# Side-chain requirements of a minibinder against a But2 domain protein

The target was a ubiquitin 3 binding protein But2 C-terminal domain-containing protein from the Dothideomycetes fungi, possibly represented here by a single domain.

Target sequence: MHLSTILSTTALVAVASAAPTTGAAPLAPRSCSVAFPSTIVSLDQKAPTTASGKTLKIRTSQDQGGNGREAMEIAFTDIPANAYGCQLELYLPAGTAVTNSGSSQVNTYLLNGDISAQDTWMKAPAKGSLFGTTNVYADPKQPTKIVVNSLQCKPKLNFRVEIASQTEWGVMAFAQQNPPSTQPVGYRMTYNC

The site spanned several target strands, which carried Asp44, Lys57, Arg59, Ser61, Glu70, Thr99, Asn100, Ser101, Val171 and Ala173. Target loops added Lys46, Asp63, Gln64, Gly68, Arg69 and Trp169. The starting design was a helical minibinder of 63 residues that could not be placed reliably on the target.

Starting sequence: QDDDRDRRRKLQQIIDLLREARKQGVAEDAIEIVLDLADRGDDNRNLDRVIAAAQNQLNIAQQ

Folding the sequences together gives this model.
Amino acid sequence: MHLSTILSTTALVAVASAAPTTGAAPLAPRSCSVAFPSTIVSLDQKAPTTASGKTLKIRTSQDQGGNGREAMEIAFTDIPANAYGCQLELYLPAGTAVTNSGSSQVNTYLLNGDISAQDTWMKAPAKGSLFGTTNVYADPKQPTKIVVNSLQCKPKLNFRVEIASQTEWGVMAFAQQNPPSTQPVGYRMTYNC
Amino acid sequence: QDDDRDRRRKLQQIIDLLREARKQGVAEDAIEIVLDLADRGDDNRNLDRVIAAAQNQLNIAQQ
Repeated sequence: MHLSTILSTTALVAVASAAPTTGAAPLAPRSCSVAFPSTIVSLDQKAPTTASGKTLKIRTSQDQGGNGREAMEIAFTDIPANAYGCQLELYLPAGTAVTNSGSSQVNTYLLNGDISAQDTWMKAPAKGSLFGTTNVYADPKQPTKIVVNSLQCKPKLNFRVEIASQTEWGVMAFAQQNPPSTQPVGYRMTYNC
Repeated sequence: QDDDRDRRRKLQQIIDLLREARKQGVAEDAIEIVLDLADRGDDNRNLDRVIAAAQNQLNIAQQ
């Protein structure tokens, strides 16, 4: 009886914990998915009963004293029911033209209801909790990613964006570009990262 | 009146700044956003702030 039969090279299998093989350069990841706003609506305090309809122009503004405000409503409706790890962010490619003058920091609020192209300043879903506060800017030489916050995914997510200051004149504005644009710009939802 | 003359002068300054920004390669969407702010403004103090916004577009383009 020799222990030579115990030499089983099966000890080699114990090292199968080695790094992924060359044939799997990236792991087959659960890739991040990206959703873009299905509906964007402007609300205008200077025309409080007028519905602006859908737009791709992002503009938040106010006059000195915190009056004459413009706010944005932004909805995502294409998020799968079983999605997880939702994160609202802005993606601004190098050289994106952003108008950010005066007090241009913005607050983003969750909304307590679905937005509509028929919304007006006087007749819109109520603001819910503050979701995040951001400065929106682009770099001339490299892309910029600005994270607003993360939340539990839902099939419909609705947000309001406004100038954070209660008193100072300010503007934050840029042109949203959604697919099929060759270079999407602006608000997006990432999930399943 | 003097207010009307000042308003026209400030609007012309905004237009001149945006023409120069366009020459420097600022996208038409950004030009339109600043023009929309000028059209929205209803007092001279707001136009001064729109002038600053137009100047900022030009400054970014020149970096």

All structures and effects on binding came from computational predictions of the interface, and none was measured. Each variant was compared with the parent sequence, meaning the best design up to that point. Residues below belong to the binder unless assigned to the target.

## Helices 2 and 3

The first variant combined Glu32 to Arg and Asp36 to Leu in helix 2 with Arg49 to Lys in helix 3, and appeared in the prediction to impair binding. Two acidic side chains were lost, but neither design had a dependable placement, so contacts could not explain the result. The starting design was retained.

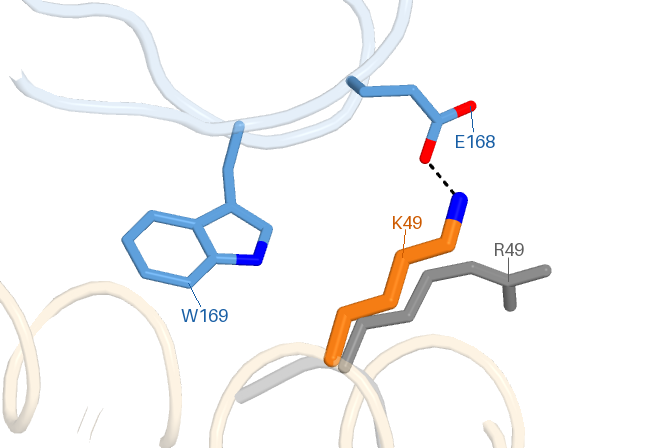
Arg49 to Lys near target Glu168 and Trp169, with the old binder overlaid on the new pose, the old side chain gray, the new one orange and target residues blue. Throughout, dashed lines are the polar contacts of just the one model drawn; the text counts only contacts that most of the models share.

Swapping Ile60 to Ser, near the end of helix 3, left the design a much stronger predicted binder, now with a defined position on the target. Ser60 itself made no persistent contact. Removing a hydrophobic side chain may have favored this arrangement indirectly, although the contacts did not establish a cause. This variant became the parent sequence.

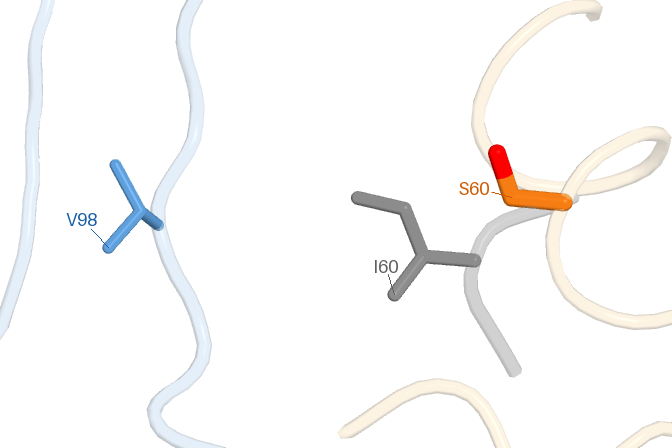
Ile60 to Ser, shown with target Val98.

For Asp29 to Phe in helix 2, with Arg45 to Gln and Arg49 to Val in helix 3, the computed verdict was strongly unfavorable. In the parent sequence, Asp29 only grazed target Ala175, while Arg45 rested against target Gln64. Arg49 hydrogen-bonded to that same glutamine and lay against target Trp169. The variant had no reliable placement. A short valine could not supply that hydrogen bond, which may have mattered, but the three effects were not separated.

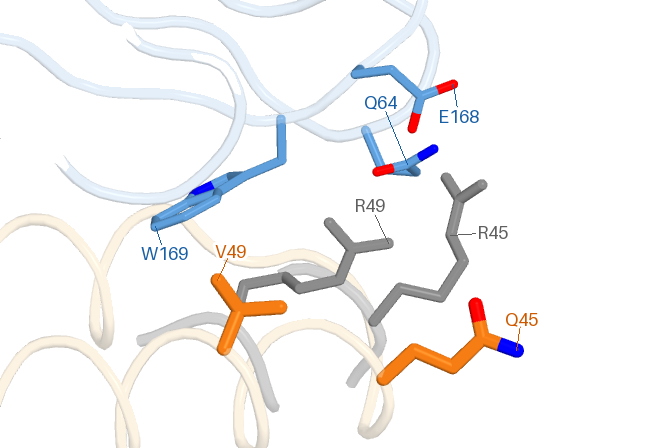
Arg49 to Val and Arg45 to Gln near target Gln64, Glu168 and Trp169.

## The target-facing side of helix 2

Glu32 to Gly together with Arg40 to Tyr appeared to impair predicted binding severely. Glu32 had formed a salt bridge with target Lys57. Arg40 had formed salt bridges with target Asp44 and Glu70, and backbone-mediated hydrogen bonds with target Lys46 and Gly68, despite the nearby positive charge of that lysine. The variant lost its defined position, plausibly because neither replacement could pair with a charge. Glycine may also have loosened the helix.

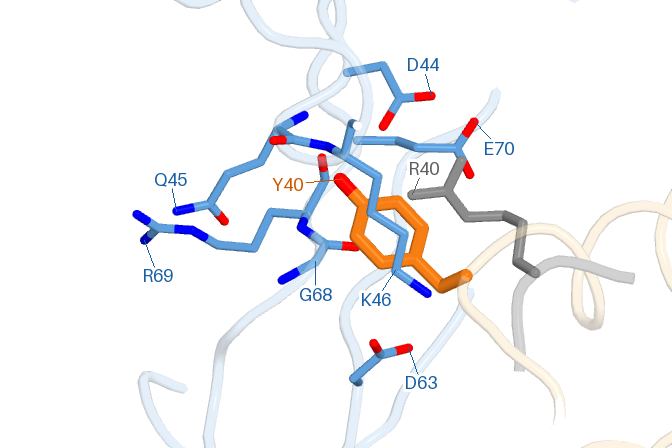
Arg40 to Tyr, overlaid on the parent pose near target Asp44, Lys46, Gly68 and Glu70.

Introducing Ala30 to His and Leu37 to Val in helix 2, with Ala53 to Thr in helix 3, left a much weaker binder in the prediction. Leu37 had packed against target Val171. Ala30 had lightly touched target Thr99, and Ala53 had brushed target Ser101 and Trp169. No dependable complex remained. The larger replacements for alanine may have crowded the interface, or valine may have lacked the reach of leucine.

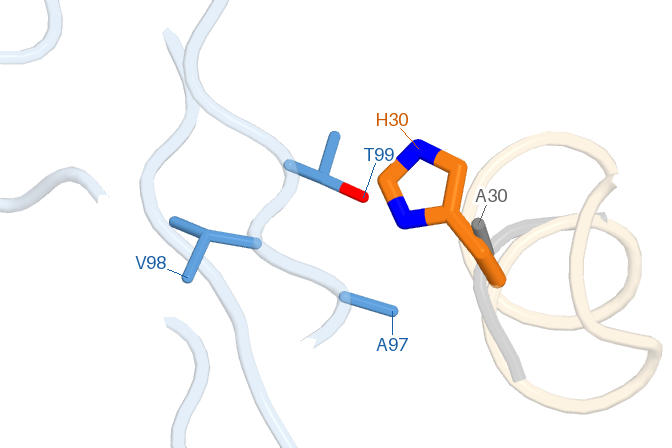
Ala30 to His, overlaid on the parent pose near target Ala97, Val98 and Thr99.

For Ile33 to Pro and Leu37 to Ser, with Val50 to Ile in helix 3, the predicted verdict was strongly unfavorable. Ile33 had sat against target Thr99 and Ala173, and Leu37 against target Val171, while Val50 just reached target Trp169. The variant could not be positioned with confidence. Proline tends to break helices and serine offers little nonpolar surface, so either could have disrupted this patch.

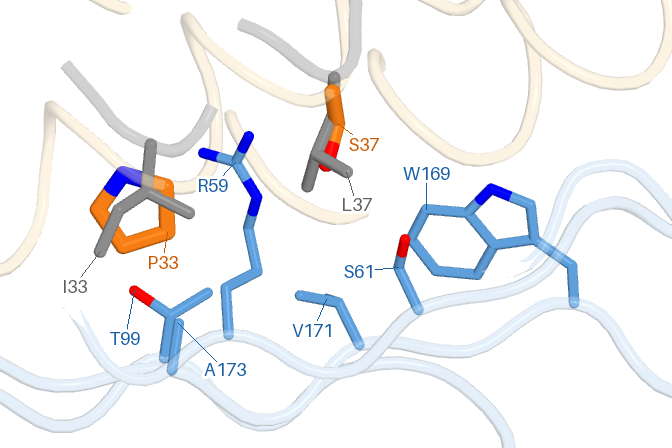
Ile33 to Pro and Leu37 to Ser, overlaid on the parent pose near target Thr99, Trp169, Val171 and Ala173.

## Helix 3 and the target loops

Asn46 to Gly, made alone, appeared to impair modelled binding greatly. Asn46 had lain against target Asp63 and hydrogen-bonded to the backbone of target Gln64, whereas the glycine variant had no settled placement. The amide probably helped secure helix 3 to this loop, although the flexibility of glycine could also have contributed.

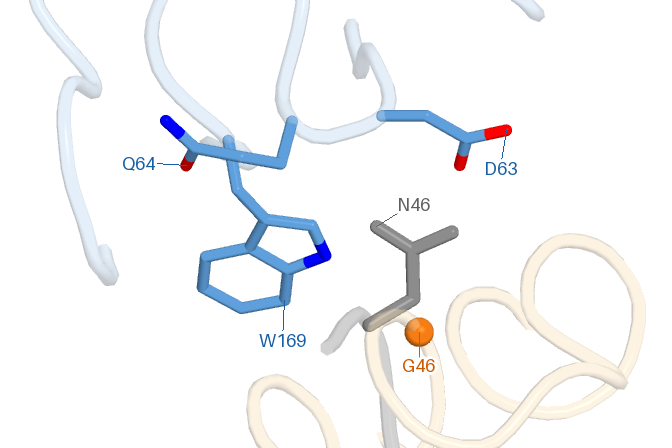
Asn46 to Gly, overlaid on the parent pose near target Asp63, Gln64 and Trp169.

Swapping Arg49 to Tyr and Asn56 to Lys left the design a much stronger predicted binder. Tyr49 preserved the hydrogen bond to target Gln64 and the contact with target Trp169, and also packed against the glutamine. Asn56 had lacked a lasting contact, but the longer Lys56 hydrogen-bonded to both the backbone and side chain of target Asn100. Leu37 additionally came to rest against target Trp169. Aromatic packing and the reach of lysine were both plausible contributors, and both mutations entered the parent sequence.

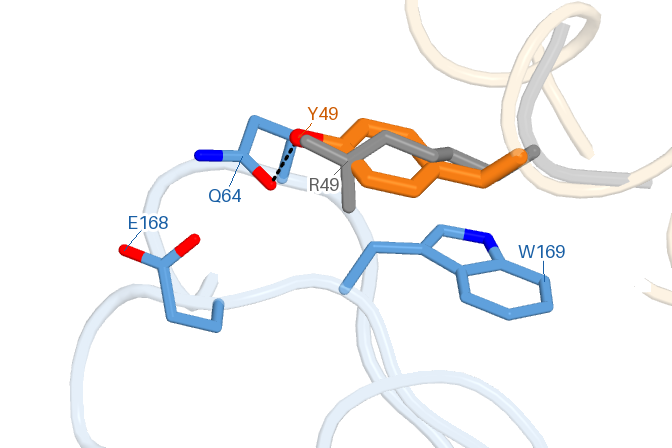
Arg49 to Tyr near target Gln64, Glu168 and Trp169.

For Leu35 to Arg in helix 2, with Tyr49 to His and Gln57 to Ile in helix 3, the computed verdict was favorable. His49, another ring able to form hydrogen bonds, kept the interactions of tyrosine with target Gln64 and Trp169. Position 35 had no stable contact before or after, and Ile57 gave up the faint contact of Gln57 with target Val98 and Thr99. The contacts therefore did not explain the gain. All three mutations were carried forward.

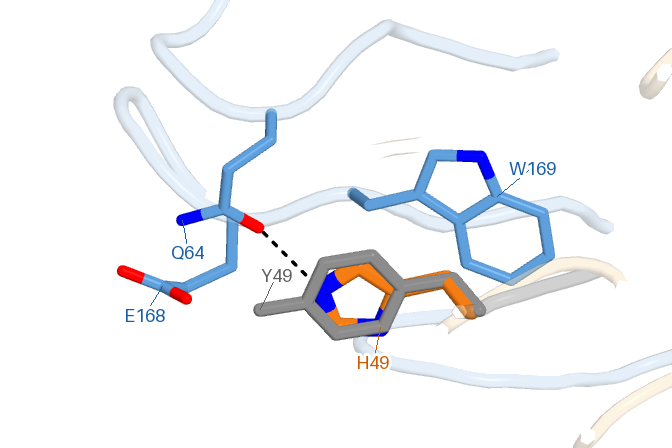
Tyr49 to His near target Gln64, Glu168 and Trp169.

## Around target Trp169 and the binder's connecting loop

Leu37 to Phe, Arg45 to Gln and His49 to Tyr together appeared to impair predicted binding severely. Leu37 had packed against target Trp169 and Val171, His49 had engaged target Gln64 and Trp169, and Arg45 had only skimmed that glutamine. The variant lacked a reliable placement. Because Tyr49 had been accommodated earlier and Arg45 made little contact, the bulky phenylalanine was the likeliest cause, though this variant did not isolate it.

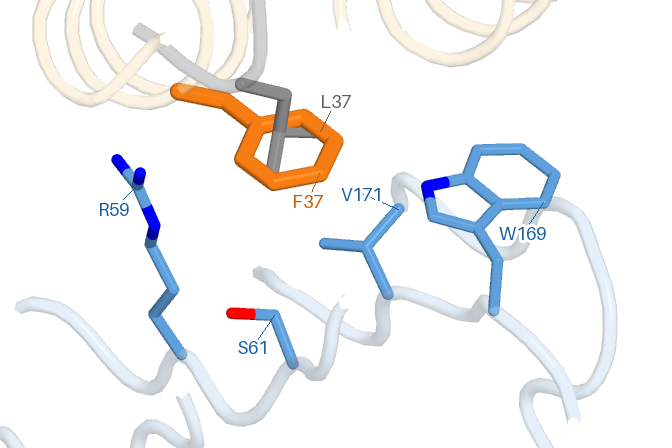
Leu37 to Phe near target Arg59, Ser61, Trp169 and Val171.

Swapping Asp42 to Val, in the loop between helices 2 and 3, left a much weaker predicted binder. Neither side chain contacted the target consistently, yet Asn46 and Val50 both lost their packing against target Trp169. Aspartate often stabilizes turns and helix starts, so it may have held helix 3 in position.

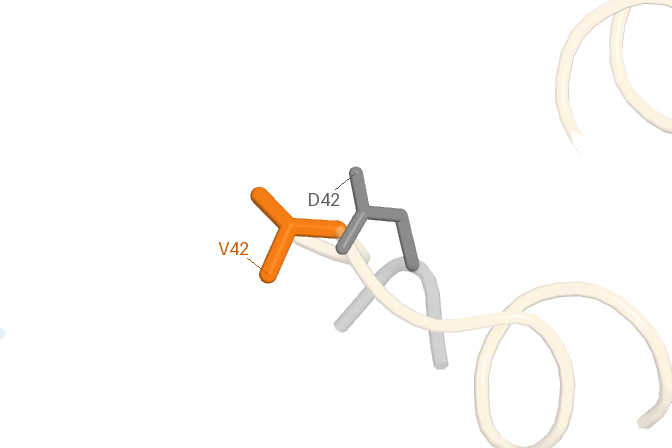
Asp42 to Val, with no target residue close enough to be drawn.

For Ala30 to Ser with Leu37 to Phe, the modelled verdict was strongly unfavorable. Ala30 had made only glancing contact with target Thr99, whereas Leu37 had fitted against target Trp169 and Val171. The binder again lost its defined position, which pointed to Phe37 without excluding an effect of serine.

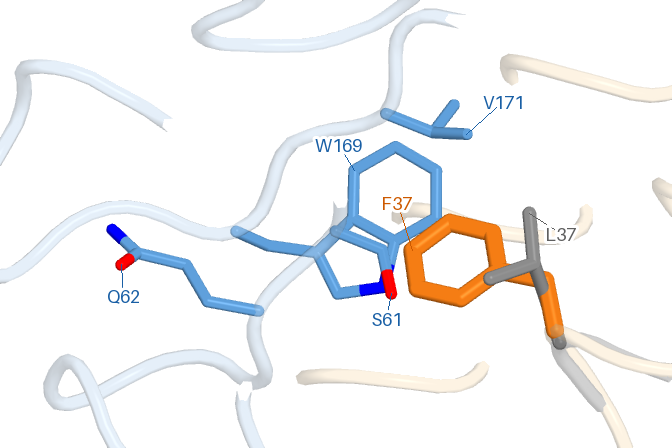
Leu37 to Phe, overlaid on the parent pose near target Ser61, Gln62, Trp169 and Val171.

Leu37 to Phe on its own appeared to impair computed binding greatly. The packing against target Trp169 and Val171 gave way to an uncertain placement, so this mutation was sufficient for the loss. Both residues are hydrophobic, which suggested that the larger, rigid ring did not fit the space.

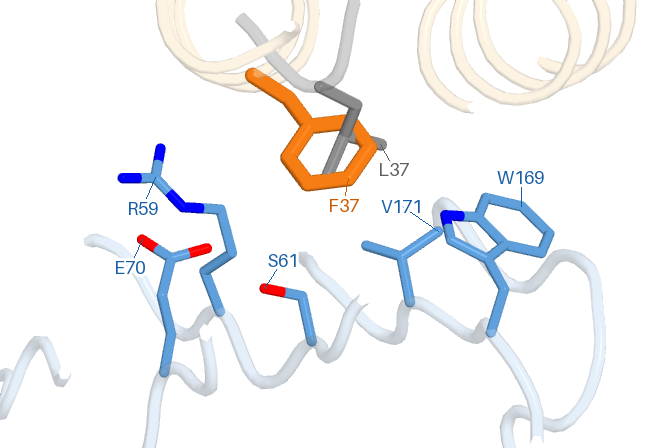
Leu37 to Phe near target Arg59, Ser61, Glu70, Trp169 and Val171.

Combining Leu37 to Phe with His49 to Tyr left a much weaker binder in the prediction. Both original residues had packed against target Trp169, and the variant had no trustworthy position. Restoring the earlier tyrosine thus did not compensate for phenylalanine.

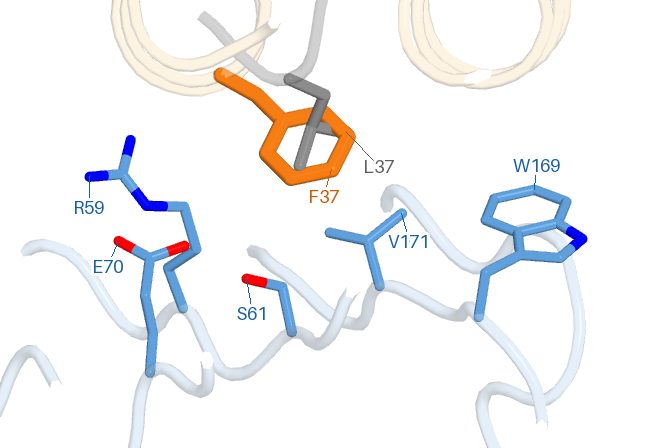
Leu37 to Phe, shown with target Arg59, Ser61, Glu70, Trp169 and Val171.

For Leu37 to Asn alone, the predicted verdict was strongly unfavorable. Asparagine is close to leucine in size, but it offered a polar amide to target Trp169 and Val171, and no well-defined complex resulted. Together with the phenylalanine, valine and serine variants, this suggested that the position needed both nonpolar character and a particular shape.

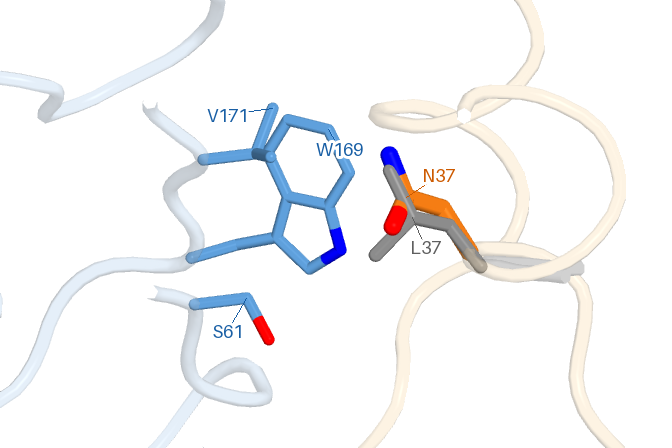
Leu37 to Asn, overlaid on the parent pose near target Ser61, Trp169 and Val171.

Asp6 to Glu in helix 1, with Asn46 to Gly and His49 to Tyr, appeared to impair predicted binding severely. Asp6 had no regular target contact. Asn46 and His49 had each hydrogen-bonded to target Gln64 and packed against target Trp169, with Asn46 also meeting target Asp63. The variant could not be placed reliably. Gly46 was the most probable cause, given its effect alone in an earlier parent sequence.

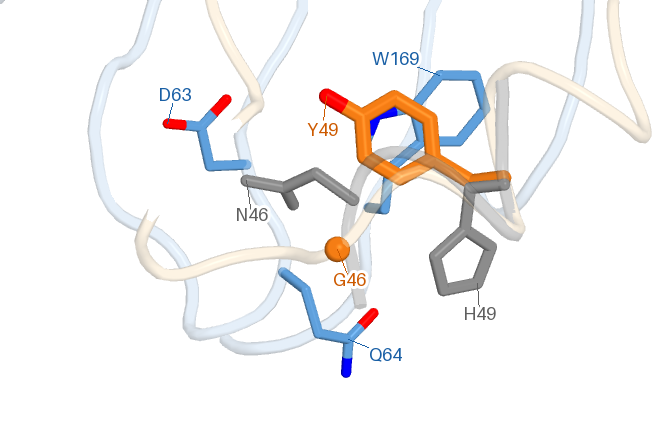
His49 to Tyr and Asn46 to Gly, overlaid on the parent pose near target Asp63, Gln64 and Trp169.

## The interface as a whole

The best design differed from the start by Leu35 to Arg, Arg49 to His, Asn56 to Lys, Gln57 to Ile and Ile60 to Ser. Its interface was modelled with confidence, and its predicted binding was far better than that of the starting design.

Final sequence: QDDDRDRRRKLQQIIDLLREARKQGVAEDAIEIVRDLADRGDDNRNLDHVIAAAQKILNSAQQ

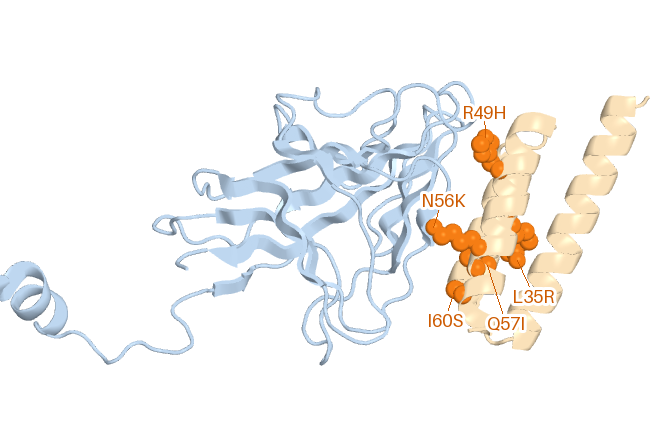
The final complex, with the target pale blue, the binder pale orange and side chains that differ from the start as orange spheres.

The predictions favored a nonpolar center bordered by polar contacts. On helix 2, this meant aliphatic side chains, with Ile33 against target Thr99 and Ala173, and Leu37 against target Trp169 and Val171. Complementary charges lay alongside, pairing Asp36 with target Arg59, and Arg40 with target Asp44 and Glu70.

On helix 3, they favored an amide at position 46 for the backbone of target Gln64, and a hydrogen-bonding ring at position 49 for the same residue. Both joined the small, nonpolar Val50 around target Trp169, while a long donor, Lys56, reached target Asn100. Of these interface positions, only 37 and 46 were mutated alone, so the other preferences were less certain.

Away from direct contact, the predictions preferred serine to isoleucine at position 60 and aspartate to valine at position 42. They argued against a bulky aromatic or polar residue at position 37 and glycine at position 46. More tentatively, they also disfavored proline within helix 2 and removal of its salt bridges.